The target is a KaiC-like domain-containing protein from Candidatus Micrarchaeota, possibly just one domain of it.

Target sequence: MAEVEELYNILKEKLMKSELEETISITTTVDLPKLDLALFKILIQDNGMSGIITCINRPHTYYAKLLSTNGINADDVYYVDACSPILHTPSESFFLDTDKPEKNVWFVRDISDLSFLQIELYEVAKRLVNTSKGKRGFLLLEGLASLGLYNDPTSLGKFLHDLSIRARSFHVYMIILMEKDDALGNLIRTICDNNYQI

Starting minibinder sequence: SEEANRKINELLEVLAGLLRFLKESFWDGKITKEQYMSIMEKFAVLAKKQERVRQADPIDIDKIDKIIAQLRELIKELENAIANN

A model of the two together, with the target as the first chain:
Amino acid sequence: MAEVEELYNILKEKLMKSELEETISITTTVDLPKLDLALFKILIQDNGMSGIITCINRPHTYYAKLLSTNGINADDVYYVDACSPILHTPSESFFLDTDKPEKNVWFVRDISDLSFLQIELYEVAKRLVNTSKGKRGFLLLEGLASLGLYNDPTSLGKFLHDLSIRARSFHVYMIILMEKDDALGNLIRTICDNNYQI
Amino acid sequence: SEEANRKINELLEVLAGLLRFLKESFWDGKITKEQYMSIMEKFAVLAKKQERVRQADPIDIDKIDKIIAQLRELIKELENAIANN
Repeated sequence: MAEVEELYNILKEKLMKSELEETISITTTVDLPKLDLALFKILIQDNGMSGIITCINRPHTYYAKLLSTNGINADDVYYVDACSPILHTPSESFFLDTDKPEKNVWFVRDISDLSFLQIELYEVAKRLVNTSKGKRGFLLLEGLASLGLYNDPTSLGKFLHDLSIRARSFHVYMIILMEKDDALGNLIRTICDNNYQI
Repeated sequence: SEEANRKINELLEVLAGLLRFLKESFWDGKITKEQYMSIMEKFAVLAKKQERVRQADPIDIDKIDKIIAQLRELIKELENAIANN
């Protein structure tokens, strides 16, 4: 199993070597906490980037704790959290429960309709760009397999393609985390400028 | 095209702005839960409709304009709900 320092050194040598690298995929069998931390060290610590974390399998509190326990400044990290509403507030109707915003946290309650996720990601990306004064941000997308449980592959593929177009227009470095045999692997490899195996 | 991209950006701005306005109005106690749910249901229909329109090739700008107009009417509905409480 690769340690965080080893992953950091590998990724530091590969990522963002060209300003034309705008969208990437990372396919990995490594424990996600270690990969996440290595990425955050590069993006936030080394490069001072602001960012958006799309929380599908893990709530925003997981990422916030990972950053805080490792001394990484999270003031400019924004969370679009579709995980916490399912865990905290079961409801017979997804319209009955409205989560009040937390600092830098935007909740999404219905990922079976990708339009809400899309709208919230657009809003947070716009906010990030307006406050970053031209500095490049990042967008981390995890939980693709889980999104596939609620959405057919065609709809999810169109969502990913549209998101990549929006991210490029905002000059946001988009990172898609993938499993080795993801059903959308060919589409994602077409969307991305580079595709990394770790 | 550049015109289609500008219209899509306008649409997304209106969508994001209305969603925030609706949520904040409820959180601030300016509308009831019943009013919130009614407007949110209408918003969800438009959000799904616009997703399909934006995925078309070529983009039909008239359909985008129609959805923007419907969103602006929903904004007026929210404003009326606020005024009536």

Every structure and outcome here reflects how a prediction model sees the interface, and none comes from an experiment.

The first design makes the binder changes R20L, F43Y and E51D. In the starting sequence, our initial reference, R20 and E51 sit near like charges on the target, R127 and D113. E51 also contacts target S115, and F43 rests on target F116 and I119. The design scores far below the reference, with no reliable placement on the target. Burying a tyrosine hydroxyl may be costly, but the three effects cannot be separated.

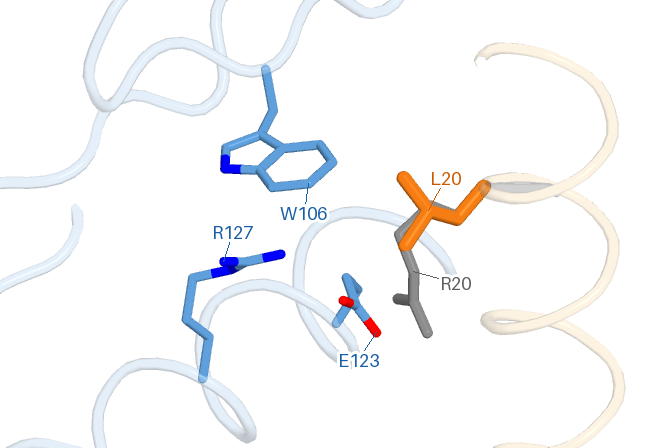
R20L, overlaid on the earlier pose, with the old side chain gray, the new one orange, and target W106, E123 and R127 blue. Only one of the repeated predictions is pictured each time, with dashes for its possible hydrogen bonds; the text follows the consensus of the predictions, so the two can differ.

Next comes E13W, in the binder's first helix, where the glutamate lies against target K126 and forms a salt bridge with it. The change is predicted to be harmful. Tryptophan still touches K126, and binder L19 gains contact with target I119, but these probably do not repay the lost charge pair.

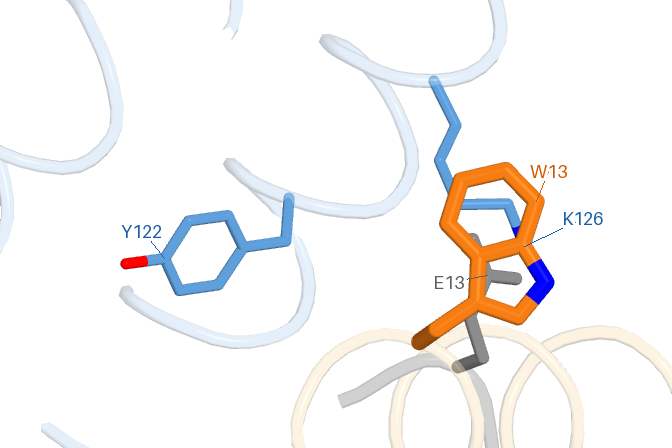
E13W beside target Y122 and K126.

L15Y, A16E and K23R also fall in the first helix. L15 contacts target I119, A16 contacts target E123, and K23 pairs with target E120. Together they score far below the reference, and the model finds no convincing complex. Placing a glutamate against E123 is one plausible cause, since the two acids would repel.

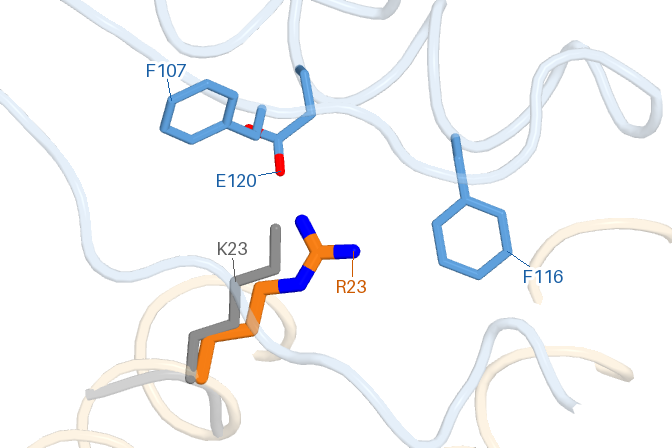
K23R on the earlier pose, with target F107, F116 and E120.

Further along that helix, F26H replaces a phenylalanine that leans on target T98. This design scores above the reference and takes its place. The histidine only grazes target L96 and T98, so the contacts do not explain the gain, though a more polar ring may suit this loop.

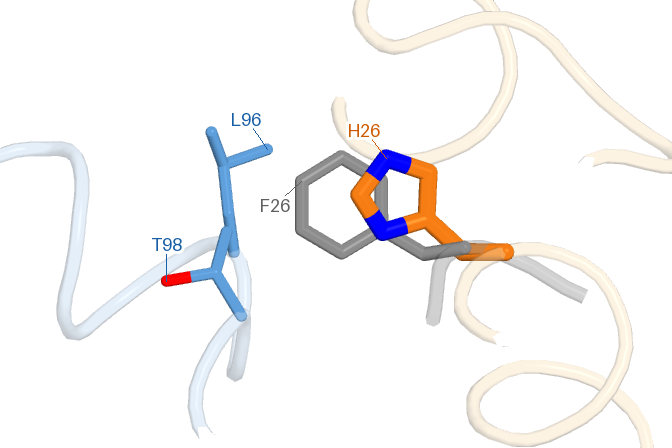
F26H near target L96 and T98.

In the second helix, M37K, Q50R and E51G come together. M37 rests on target L96, Q50 brushes target S115, and E51 contacts S115 close to the acidic D113. The set is predicted to be very harmful. No dependable pose emerges, although glycine's tendency to loosen a helix could contribute.

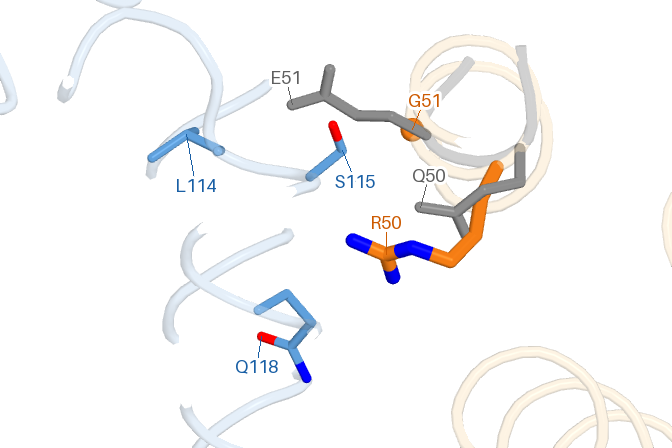
Q50R and E51G on the earlier pose, with target L114, S115 and Q118.

Now consider K33L, M37F and M40I. Both K33 and M37 lie against target L96, while M40 meets target F116. The result falls far below the reference, and its placement is uncertain. All three changes trade flexible side chains for branched or rigid ones, which may fit this surface less easily.

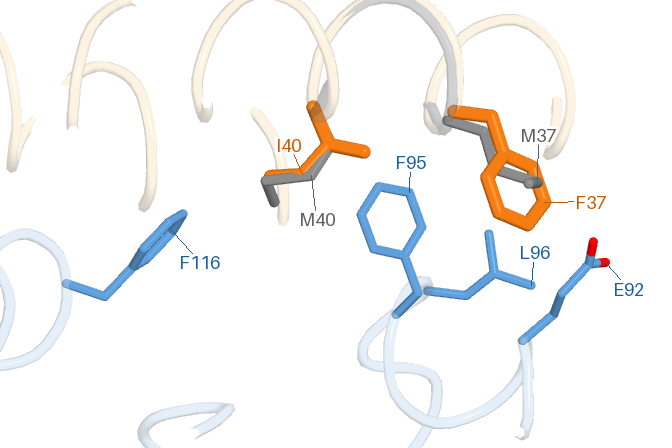
M37F and M40I on the earlier pose, with target E92, F95, L96 and F116.

L12I, A16V and Q55N alter residues that touch target Y122, E123 and K158, respectively, the last also through a backbone hydrogen bond. This design scores far below the reference, leaving no trustworthy contacts to inspect. Isoleucine and valine branch near the backbone and suit helices less well than leucine and alanine, which may matter here.

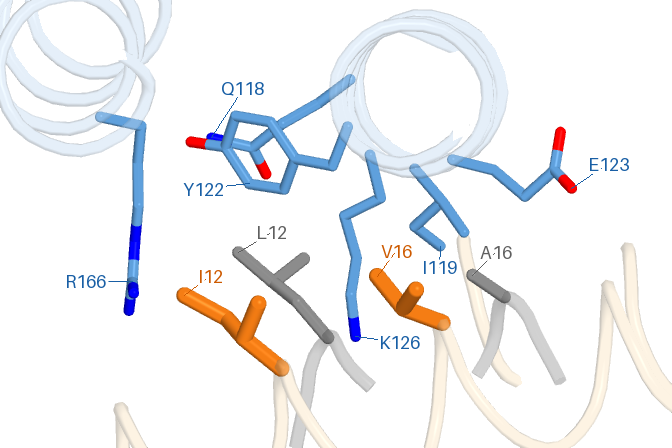
A16V and L12I among target I119, Y122, E123 and R166.

Another design combines N9V, F43Y and A47L. N9 hydrogen bonds to target R166, F43 covers target F116 and I119, and A47 lightly touches target S115 and I119. The prediction is of large harm, with no well-defined complex. A lost hydrogen bond, a buried hydroxyl and crowding are all possible. Both designs containing F43Y have fared badly, but neither isolates it.

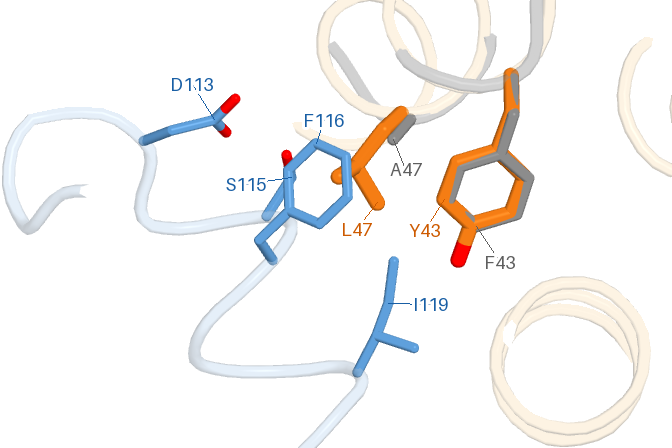
A47L and F43Y on the earlier pose, with target D113, S115, F116 and I119.

Take I8V, E13P and K33L. I8 skims target R166, E13 hydrogen bonds to target Y122 and pairs with K126, and K33 contacts target L96. The design lands far below the reference and cannot be placed with confidence. Proline is the natural suspect, since it disrupts a helix as well as removing the charge, though the other changes may share the blame.

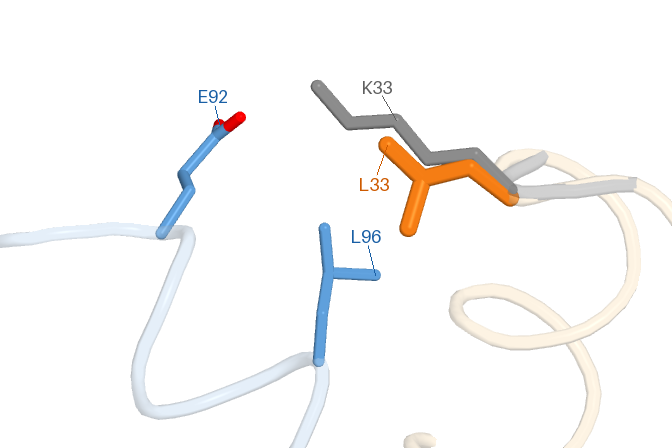
K33L on the earlier pose, near target E92 and L96.

M37K and Q50R return, this time with L71A. M37 sits on target L96, Q50 just reaches target S115, and L71, in the third helix, has no lasting target contact. This design scores far above the reference, and all three changes are carried forward.

The binder shifts on the target. K37 now rests on target F95, while R50 hydrogen bonds to target S115 and Q118 and lies against I119. Arginine plausibly suits this spot because it offers both a long nonpolar stem and a hydrogen-bonding tip. Binder L12 gains target I119 and R166, and A16 moves from target E123 to Y122, while E13 and L19 lose their packing against target K126 and F116, respectively. The earlier design with M37K and Q50R differs only at positions 51 and 71, so keeping E51, shrinking L71, or both must matter.

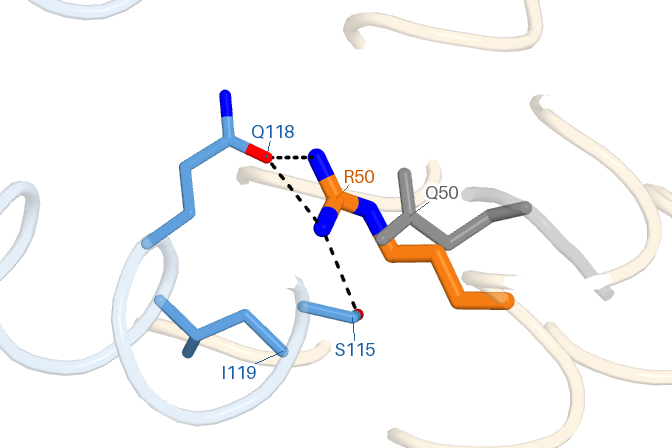
Q50R with target S115, Q118 and I119.

I75T changes a third-helix residue that makes no steady contact with the target. It is predicted to be harmless, scoring about level with the reference, and is not kept. The threonine also stays clear of the interface, which probably explains the indifference.

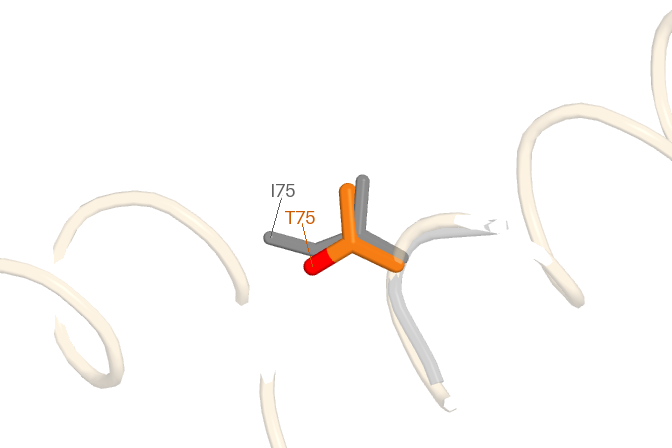
I75T, with no target residue close enough to draw.

E51G is now tried alone. In the current pose, the glutamate only brushes target L114, S115 and S155. The design scores below the reference. Glycine keeps a faint contact with S115, but binder K33 and M40 lose their packing against target D99 and F116. These distant losses suggest a subtle change in how the second helix sits.

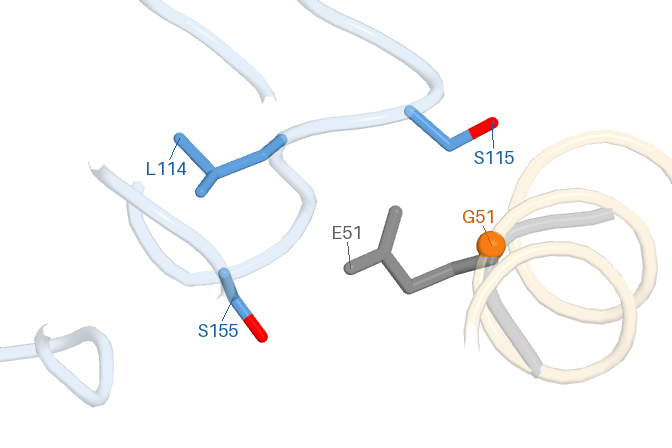
E51G near target L114, S115 and S155.

The next design joins E51G and I75T with R54N. E51 has the same light contacts, I75 has no steady ones, and R54 hydrogen bonds to target Q118. The combination is predicted to be helpful and becomes the reference. G51 grazes target S115, and neither N54 nor T75 holds a contact, so the interface offers no clear explanation. Removing R54 might ease repulsion from binder R50. Since E51G alone is harmful and I75T alone is neutral, the gain seems to need either R54N or an interplay among the changes.

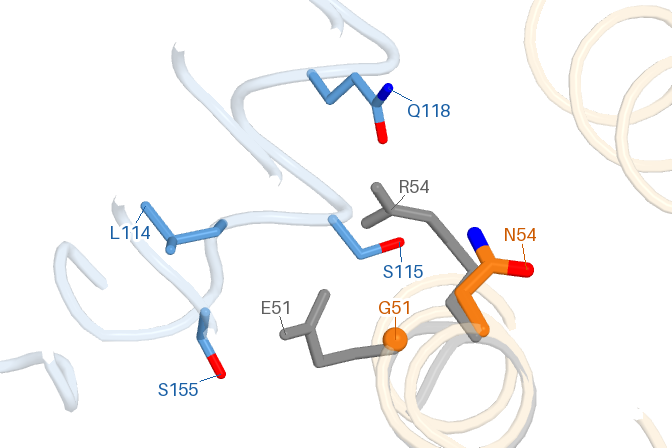
E51G and R54N with target L114, S115, Q118 and S155.

K23W, A44Y and G51N each add bulk. K23 now forms a salt bridge with target D97 and lies on W106, A44 contacts target F116, and G51 skims target S115. The design scores far below the reference. Yet new contacts appear: W23 meets target K103, W106 and R127, Y44 meets target R109 and F116, and N51 presses on S115. The D97 salt bridge is gone, however, and binder W27 loses target W106 and R127. The new tryptophan may simply displace one that was already well seated.

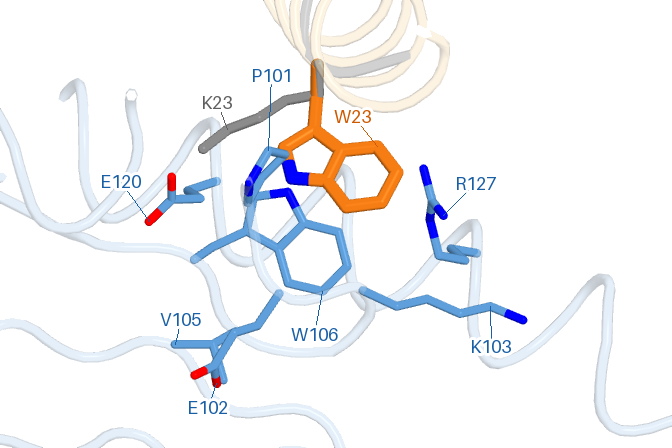
K23W among target P101, K103, W106, E120 and R127.

With E13I, L19M and R50G, the residues replaced are the glutamate bound to target Y122 and K126, the leucine on target W106 and E120, and the arginine spanning target S115, Q118 and I119. The set is predicted to be strongly harmful. I13 retains only packing on Y122, M19 touches target F116, I119 and E120, and G50 has no stable contact. Binder H26 and W27 also lose some of their hold on the target loop. The missing polar interactions at positions 13 and 50 are a likely cause.

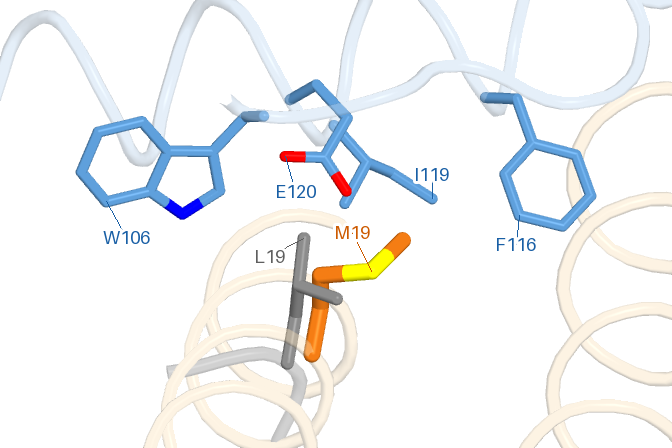
L19M with target W106, F116, I119 and E120.

A16R, R20K and A44R involve both contacting helices. A16 sits against target Y122, R20 pairs with target E123 close to R127, and A44 sits against target F116. This design falls far below the reference, without a credible pose. Long, charged arginines probably cannot fit where alanines approach aromatic rings so closely.

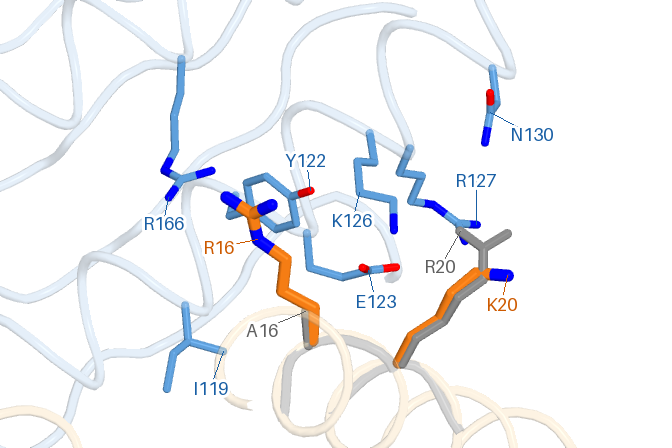
A16R and R20K on the earlier pose, with target Y122, E123, K126 and R127.

The best design overall carries F26H, M37K, Q50R, E51G, R54N, L71A and I75T. It scores far above the start, and its interface is predicted with confidence.

Final sequence: SEEANRKINELLEVLAGLLRFLKESHWDGKITKEQYKSIMEKFAVLAKKRGRVNQADPIDIDKIDKIIAQARELTKELENAIANN

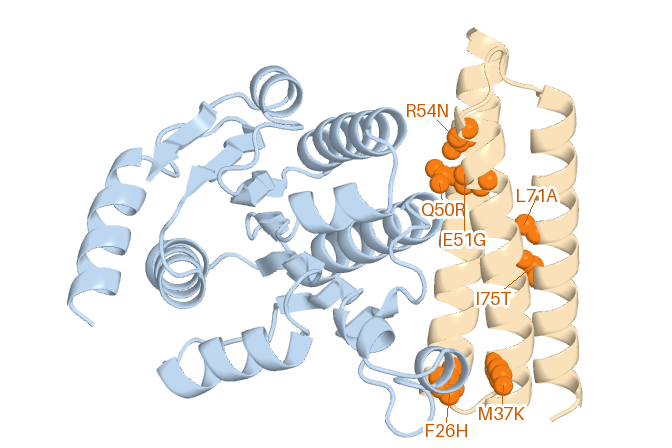
The whole final complex, with the target pale blue, the binder pale orange, and side chains that differ from the start as orange spheres.

Against this target, the predictions favor two helices with a nonpolar center over target F116, I119 and Y122. Binder L12, L15, M40 and F43 supply the larger side chains, while alanines at 16, 44 and 47 allow a close approach. Beside them, binder L19 and the aromatic W27 cover target W106.

Around that center, they favor matched polar groups. Binder E13 pairs with target K126, and the basic R20, K23, K33 and K48 pair with target E123, D97, D99 and D110, respectively. Binder N9 hydrogen bonds to target R166. Histidine at 26, the only change that helps when tried alone, ends up hydrogen bonding to the backbone of target D97 and T98. Arginine at 50, reaching target S115 and Q118, is favored in company with K37 and A71.

The predictions argue against losing the acid at 13 and, less certainly because the changes come in groups, against added bulk at 16, 23, 44 or 47, tyrosine at 43, and proline within a helix. Glycine at 51 depends on context: it is harmful alone, but accepted alongside N54 and T75.